Design review of a minibinder for a Vitrella brassicaformis WW domain-containing protein

This site on a WW domain-containing protein from Vitrella brassicaformis posed a mixed chemical problem. A binder had to cover tryptophan and leucine side chains while accommodating arginines at one edge and acidic loops elsewhere. All structures and binding effects here were computed, and only experiments could confirm them.

Target sequence: MAPRNLALKVRRAGVAAVNGYYKAMAHCIPDGFRSVCEANKWETERTWSRLTDPDYLWFQHIDNGSYVYWNKGDGQWWMDGPDGYGVYVAKTGNPLPPVSGWVALDEAKGAALPYVEVIEGQSLEKEQEKRRQEQIEQQEQQQKIDQ

Starting binder, a 92-residue minibinder: EVSEEAIREVRREVEEKLRKYGEEDDELMIQVMFMKLVERNILYLFPEGTPEERMERVLALLEKIGIPRGEEENTIEVETPRGILTVPLARQ

In silico complex, binder last:
Amino acid sequence: MAPRNLALKVRRAGVAAVNGYYKAMAHCIPDGFRSVCEANKWETERTWSRLTDPDYLWFQHIDNGSYVYWNKGDGQWWMDGPDGYGVYVAKTGNPLPPVSGWVALDEAKGAALPYVEVIEGQSLEKEQEKRRQEQIEQQEQQQKIDQ
Amino acid sequence: EVSEEAIREVRREVEEKLRKYGEEDDELMIQVMFMKLVERNILYLFPEGTPEERMERVLALLEKIGIPRGEEENTIEVETPRGILTVPLARQ
């Protein structure tokens, strides 16, 4: 399947770093995944290519290094934190991350489980524009107070 | 308590992956597979105890399915067509 303009909205996870918006990625390797490979002296590009399937999208958190990918080695979606270690997994062959069915790994033991929405990339662009406008308004209000 | 079904699934996954990566002579992916397997669910299967106690149970499970312990702490020894591969299970 060719890459589409898709995104994720992840919420309700007890591990705060994985909550938020993610964009679909076509190239590059997550920084955290690379760090884990380097720490274990694994060949990063080869390891990534052997664990992932080019027919599946993967998703990069827009604010931090968290990412979501389908591991073809075990048939599960993995939600990794910024350090490249898994936080949640969901066992499914669905071509996109499932809404629910996530299981906490040791990093998230006892924490609330995420709820994942697949959204169009245009919806993500709208959210990013909203954030920029709110930042402008906050700066304008602070300048008035400082005056 | 770990179910016999869960043990069978771990054994099946390990045996399938060792056969595949052994035939491909891919020692890298053998290491990656064990690290991801431990990270994913083996420690979750043993939810009680300290991290050290749970790792001990992981090592015992792997030994039960035919993967002996290594000489170094938290390692296993995996037989491949090219010899014995020592695989660390703890994060680096």

The binder's second helix lay across target W42, L51 and W78, while binder E24 and D26 formed salt bridges with the target's arginine edge. Each step altered the running best, initially this starting design.

Versus the running best, L28F with P47Q was predicted to bind far worse. Binder L28 had rested against target W42 and R46, and the backbone of binder P47 had hydrogen-bonded to target K109. The variant could not be placed reliably, so crowding by the phenyl ring and a loosened loop both remained possible causes.

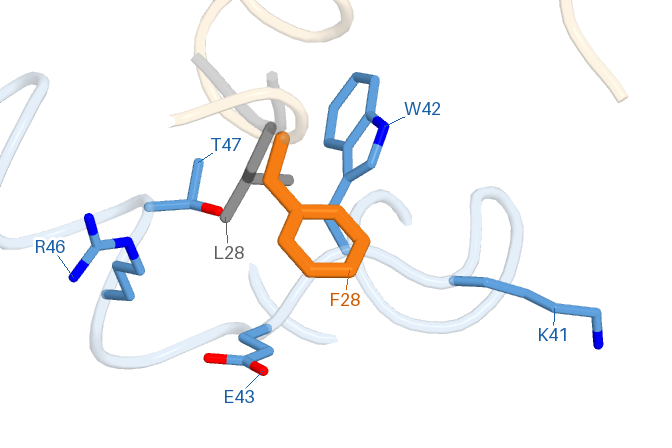
L28F near target W42, R46 and T47, with the old side chain gray, the new one orange and target residues blue. Only one of the repeated predictions is pictured each time, with dashes for its possible hydrogen bonds; the text follows the consensus of the predictions, so the two can differ.

Predicted binding, given Q92R, dropped. The binder's terminal residue still lay against target A39 and N40 and added a backbone hydrogen bond to target Y85. Binder E9 also gained a salt bridge to target K91, while binder L28 shifted from target R46 to E43. These contacts did not explain the decline, and Q92 stayed.

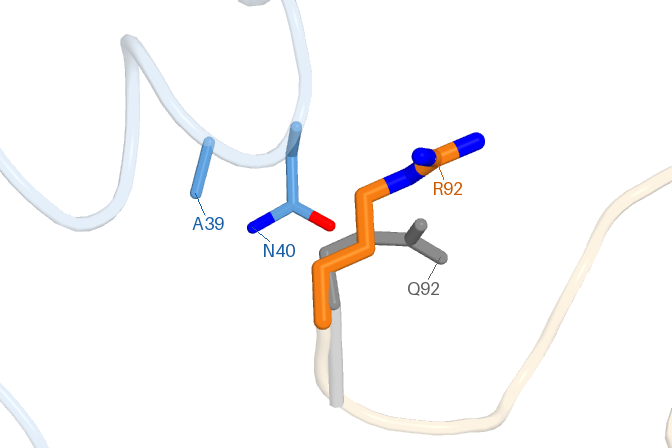
Q92R beside target A39 and N40.

With V32L and Y44H in the binder, modelled affinity fell sharply. Binder V32 had nestled among target W42, T47 and L51, and binder Y44 had touched target V103. No dependable complex emerged. Leucine may have been too long for the valine's space, but the histidine could also have been responsible.

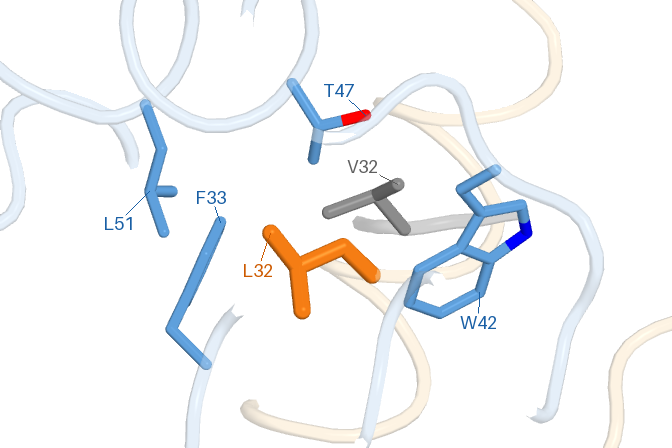
V32L among target F33, W42, T47 and L51.

Against the running best, M35Q with L43Q was predicted to bind far better. On the binder's second helix, Q35 kept methionine's contact with target W42 and added a hydrogen bond to target N40. Binder L43 had only grazed target D106, whereas Q43 settled against target L105, D106 and K109. Binder Y44 lost target V103. Neutral amides plausibly suited these partly polar surroundings better than hydrophobic side chains, though neither replacement was tested alone. Both were carried forward.

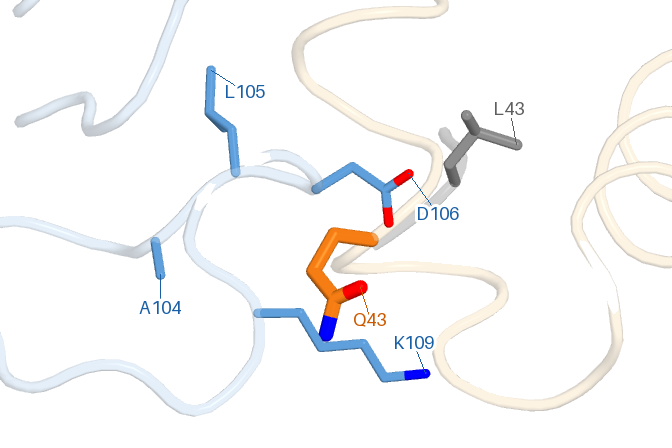
L43Q beside target A104, L105, D106 and K109.

Computed binding with K64R and Q92R dropped steeply. Binder position 64, in the third helix, had no lasting target contact with either side chain. Binder R92 only brushed target A39 and N40, where glutamine had packed, and binder E39 lost contact with target Y85. The pair was discarded.

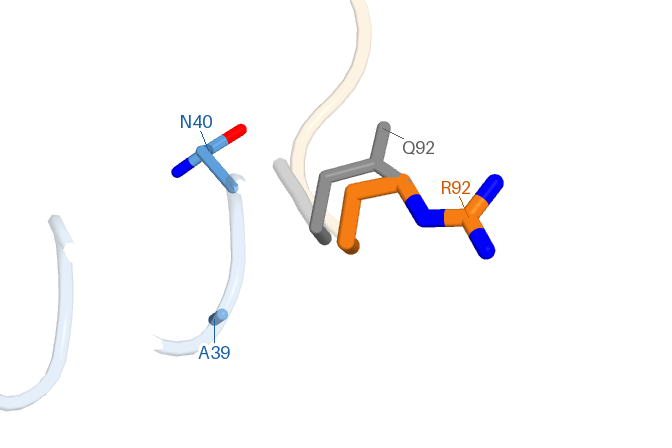
Q92R with target A39 and N40.

When Q92R alone went into the running best, predicted affinity fell steeply. The arginine made only glancing contact with target A39, N40 and Y85, and it could account for the preceding loss without K64R. Its decline on both backgrounds suggested that this helix surface of the target suited a shorter, neutral side chain.

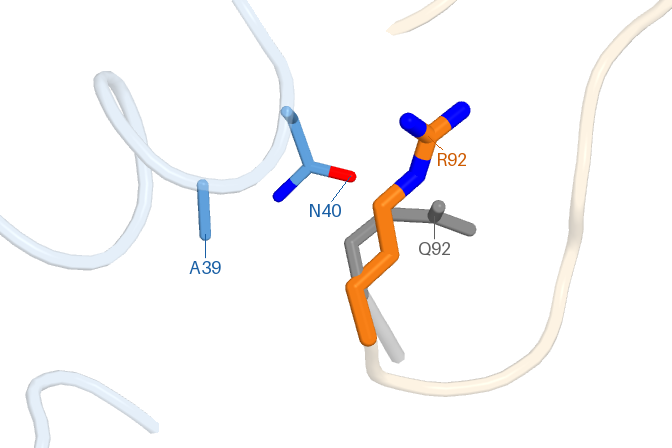
Q92R next to target A39 and N40.

Compared with the running best, M33F was predicted to bind better. Neither side chain at this second-helix position made steady contact with the target, and the only interface change was that binder E39 lost target Y85. The contacts did not explain the gain, although phenylalanine may have steadied the binder's own fold. F33 was kept.

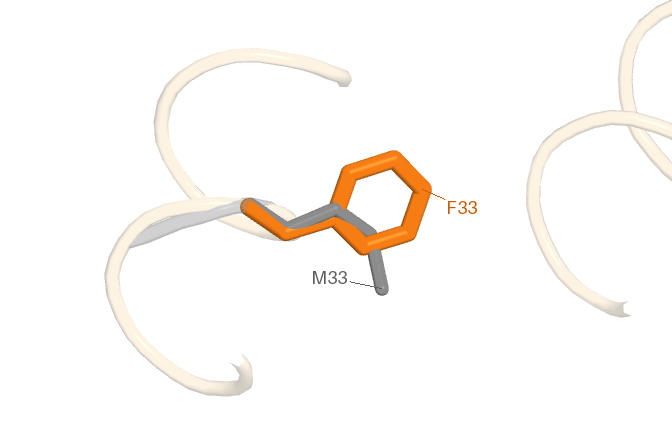
M33F, with no target residue close enough to be drawn.

Modelled binding, given M29Y and Q43R, dropped a long way. Binder M29 had lain against target R50 and L51, and binder Q43 against the target's L105 loop. The variant had no trustworthy placement. Either a rigid ring replacing flexible methionine or a positive charge near target K109 might have disrupted the fit.

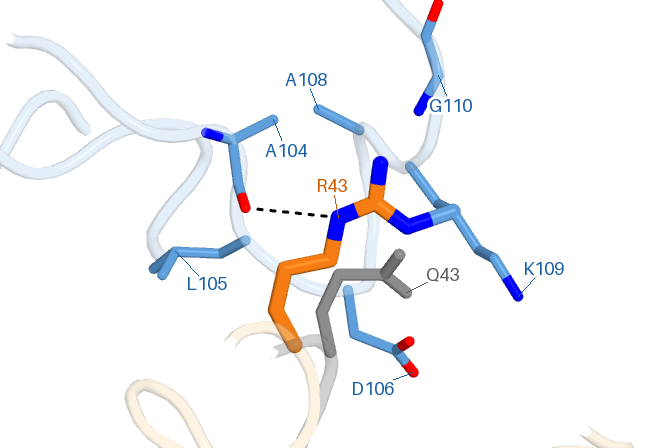
Q43R near target L105, D106 and K109.

Putting Q43A and Q92R into the binder greatly lowered predicted affinity. Binder A43 retained target L105 but no longer reached D106 or K109, and binder R92 merely skimmed target Y85. Gains elsewhere, including a hydrogen bond from binder Y44 to target Q76, did not compensate. Since Q92R had been costly alone, alanine's share was unknown.

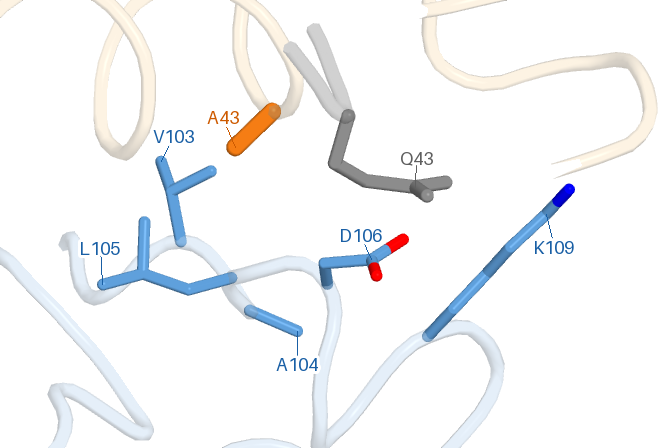
Q43A beside target L105, D106 and K109.

Versus the running best, M29V with Q43E was expected to bind far worse. The modelling gave no reliable complex. Valine may have lacked the reach of binder M29 toward target R50 and L51, while glutamate would have brought a negative charge close to target D106. The two effects could not be separated.

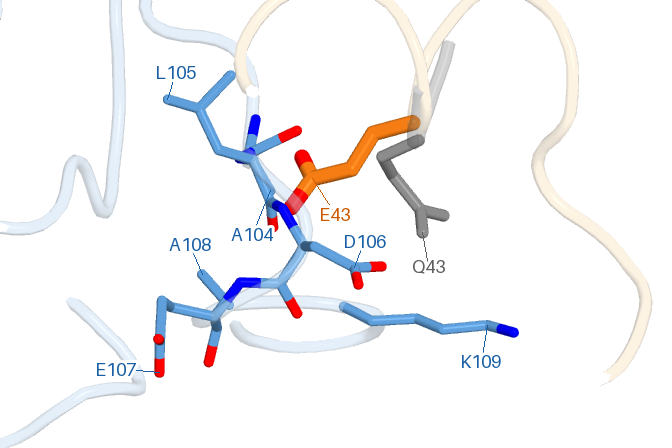
Q43E laid onto the earlier design's pose, near target L105, D106, E107 and K109.

Predicted binding with K20R and E72G dropped. Binder K20, in the first helix, had sat near the like charge of target R50, whereas R20 had no steady contact. Binder loop position 72 stayed clear of the target, and binder E39 regained target Y85. The contacts left the loss unexplained, though glycine may have loosened the loop. Neither replacement was kept.

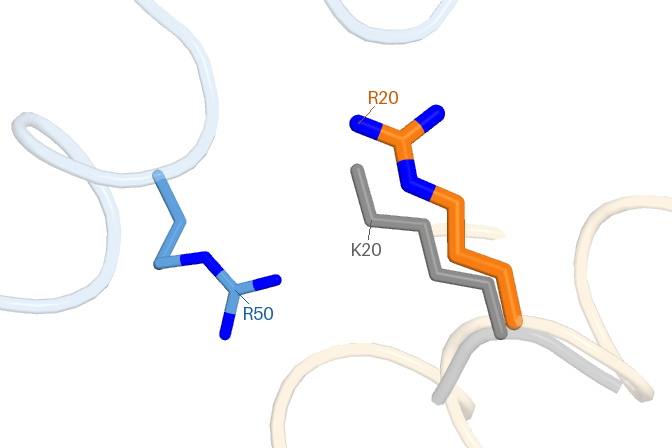
K20R near target R50.

With R40M in the binder, computed affinity fell sharply. Binder R40 had packed against target W78 and D74 and formed a salt bridge with the latter. Methionine only grazed target D74, Q76 and L105, and renewed contact between binder Y44 and target V103 did not make up for it. Arginine probably suited this spot because it could both pair with the carboxylate and lie against the ring.

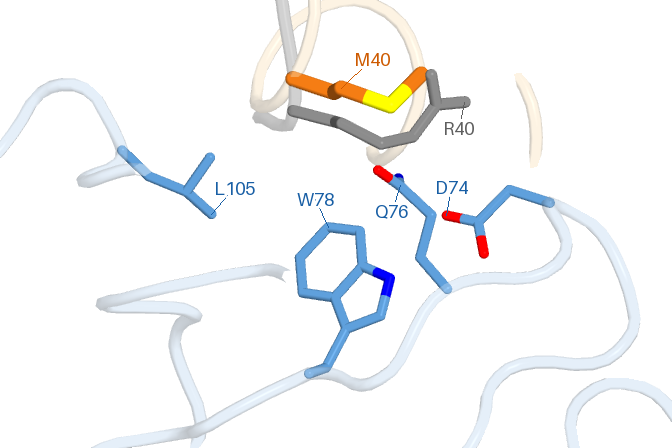
R40M among target D74, Q76, W78 and L105.

Relative to the running best, P47Q with R54N was predicted to bind worse. Binder Q47 traded the backbone hydrogen bond to target K109 for packing against it, and hydrogen-bonded to the backbone of target A104. In the binder's third helix, N54 turned the salt bridge with target D106 into a hydrogen bond. Binder Q43 also lost target L105 and K109. Weaker charge pairing or a reshaped loop could have caused the decline.

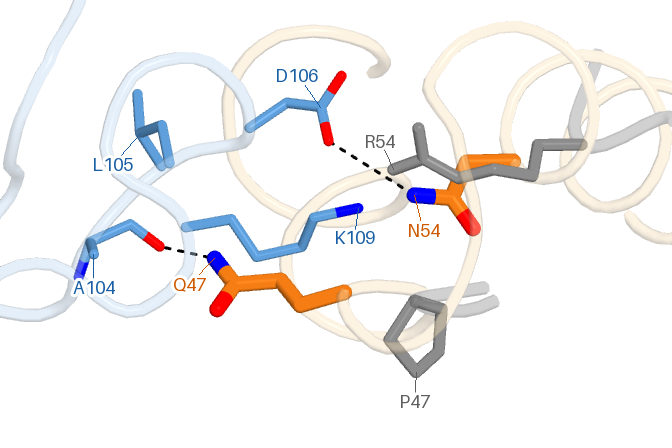
P47Q and R54N near target A104, L105, D106 and K109.

Modelled binding, given D26E, dropped. This binder loop residue kept its salt bridges to target R46 and R50 and added packing against R50, so the contacts offered no explanation. The shorter aspartate may have held the loop better or paid less to become ordered. It was retained.

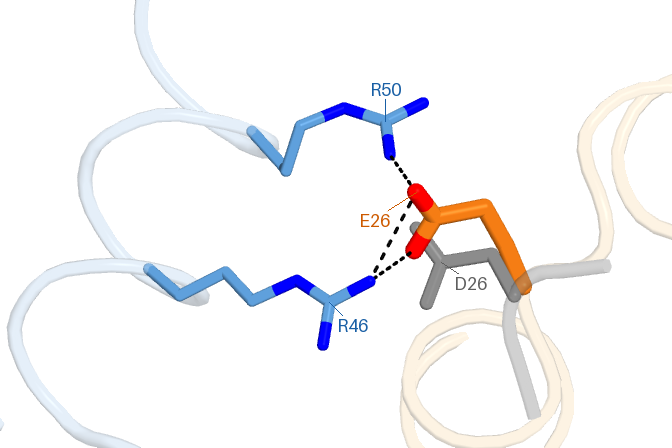
D26E beside target R46 and R50.

When Y21L went into the binder, predicted affinity roughly held. Both side chains at this first-helix position only brushed target R50, and binder E39 regained target Y85. The aromatic ring seemed to add little at this edge, but without a gain the running best kept Y21.

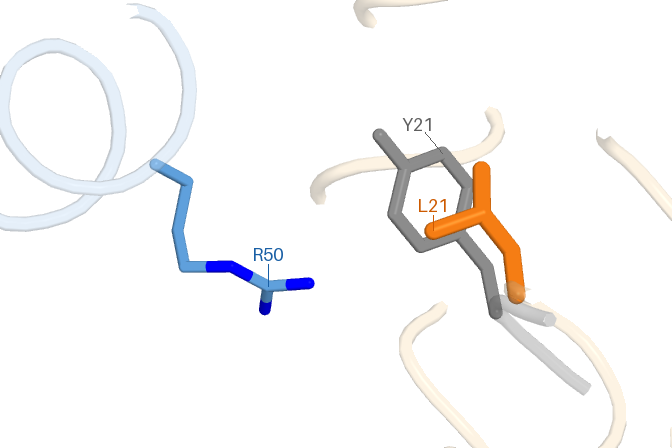
Y21L near target R50.

Against the running best, Y21Q with Q43E was predicted to bind far worse. Binder Y21 had been peripheral and binder Q43 in close contact with the target's L105 loop, but the variant could not be positioned with confidence. Both pairs containing Q43E had now behaved this way, which pointed toward repulsion from target D106 without proving it.

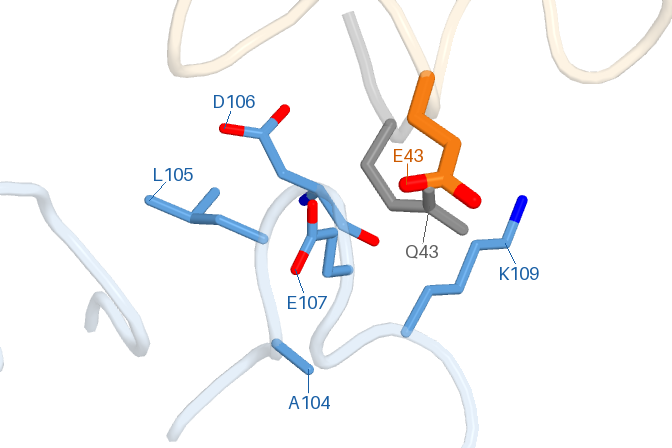
Q43E near target L105, D106, E107 and K109.

Computed binding with K36M dropped steeply. Binder K36 had rested on target W78, whereas methionine contacted target L51. Binder Q35 switched its hydrogen bond from target N40 to W42, binder E39 lost its bond to the target G86 backbone, and binder Q43 lost target D106. Lysine's charge may have favored the tryptophan ring and helped keep the whole helix in register.

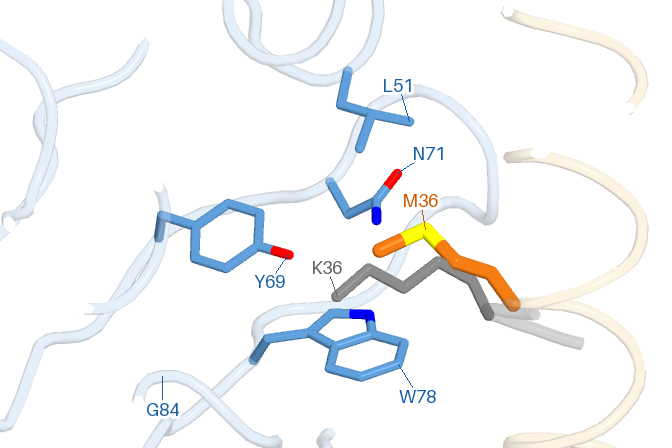
K36M among target L51, Y69 and W78.

The best design overall carried M33F, M35Q and L43Q. It was predicted to bind far better than the start, with a confidently modelled interface.

Final binder: EVSEEAIREVRREVEEKLRKYGEEDDELMIQVFFQKLVERNIQYLFPEGTPEERMERVLALLEKIGIPRGEEENTIEVETPRGILTVPLARQ

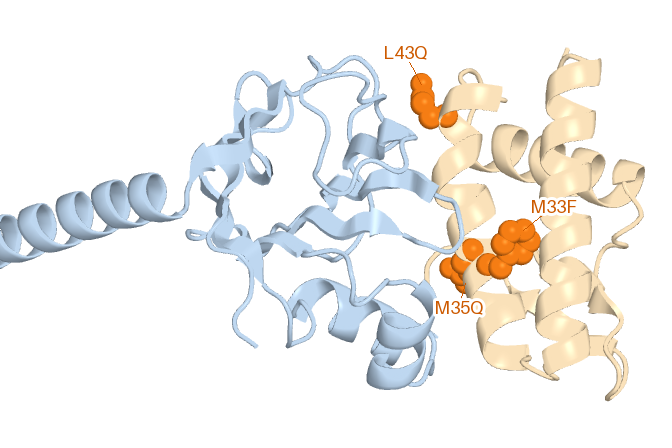
The whole final complex, with the target pale blue, the binder pale orange and side chains that differ from the start as orange spheres.

For this target, the predictions favored a helix presenting aliphatic side chains, binder L28, M29 and V32, to the patch around target W42 and L51. Target W78 and D74 were best met by the long, basic binder K36 and R40, and methionine was disfavored at either. Neutral glutamines were favored as a pair at binder 35 and 43, facing target N40 and the L105 loop, and phenylalanine was favored at binder 33, away from the interface.

At the edges, the predictions favored short, acidic binder D26 against target R46 and R50, and neutral binder Q92 against target A39 and N40. Lengthening the former or putting arginine at the latter was disfavored, even when it added contacts. On the weaker evidence of paired replacements, they also favored keeping binder P47 and R54 beside target K109 and D106, and avoiding charge at binder 43 or changes of size at binder 28, 29 and 32.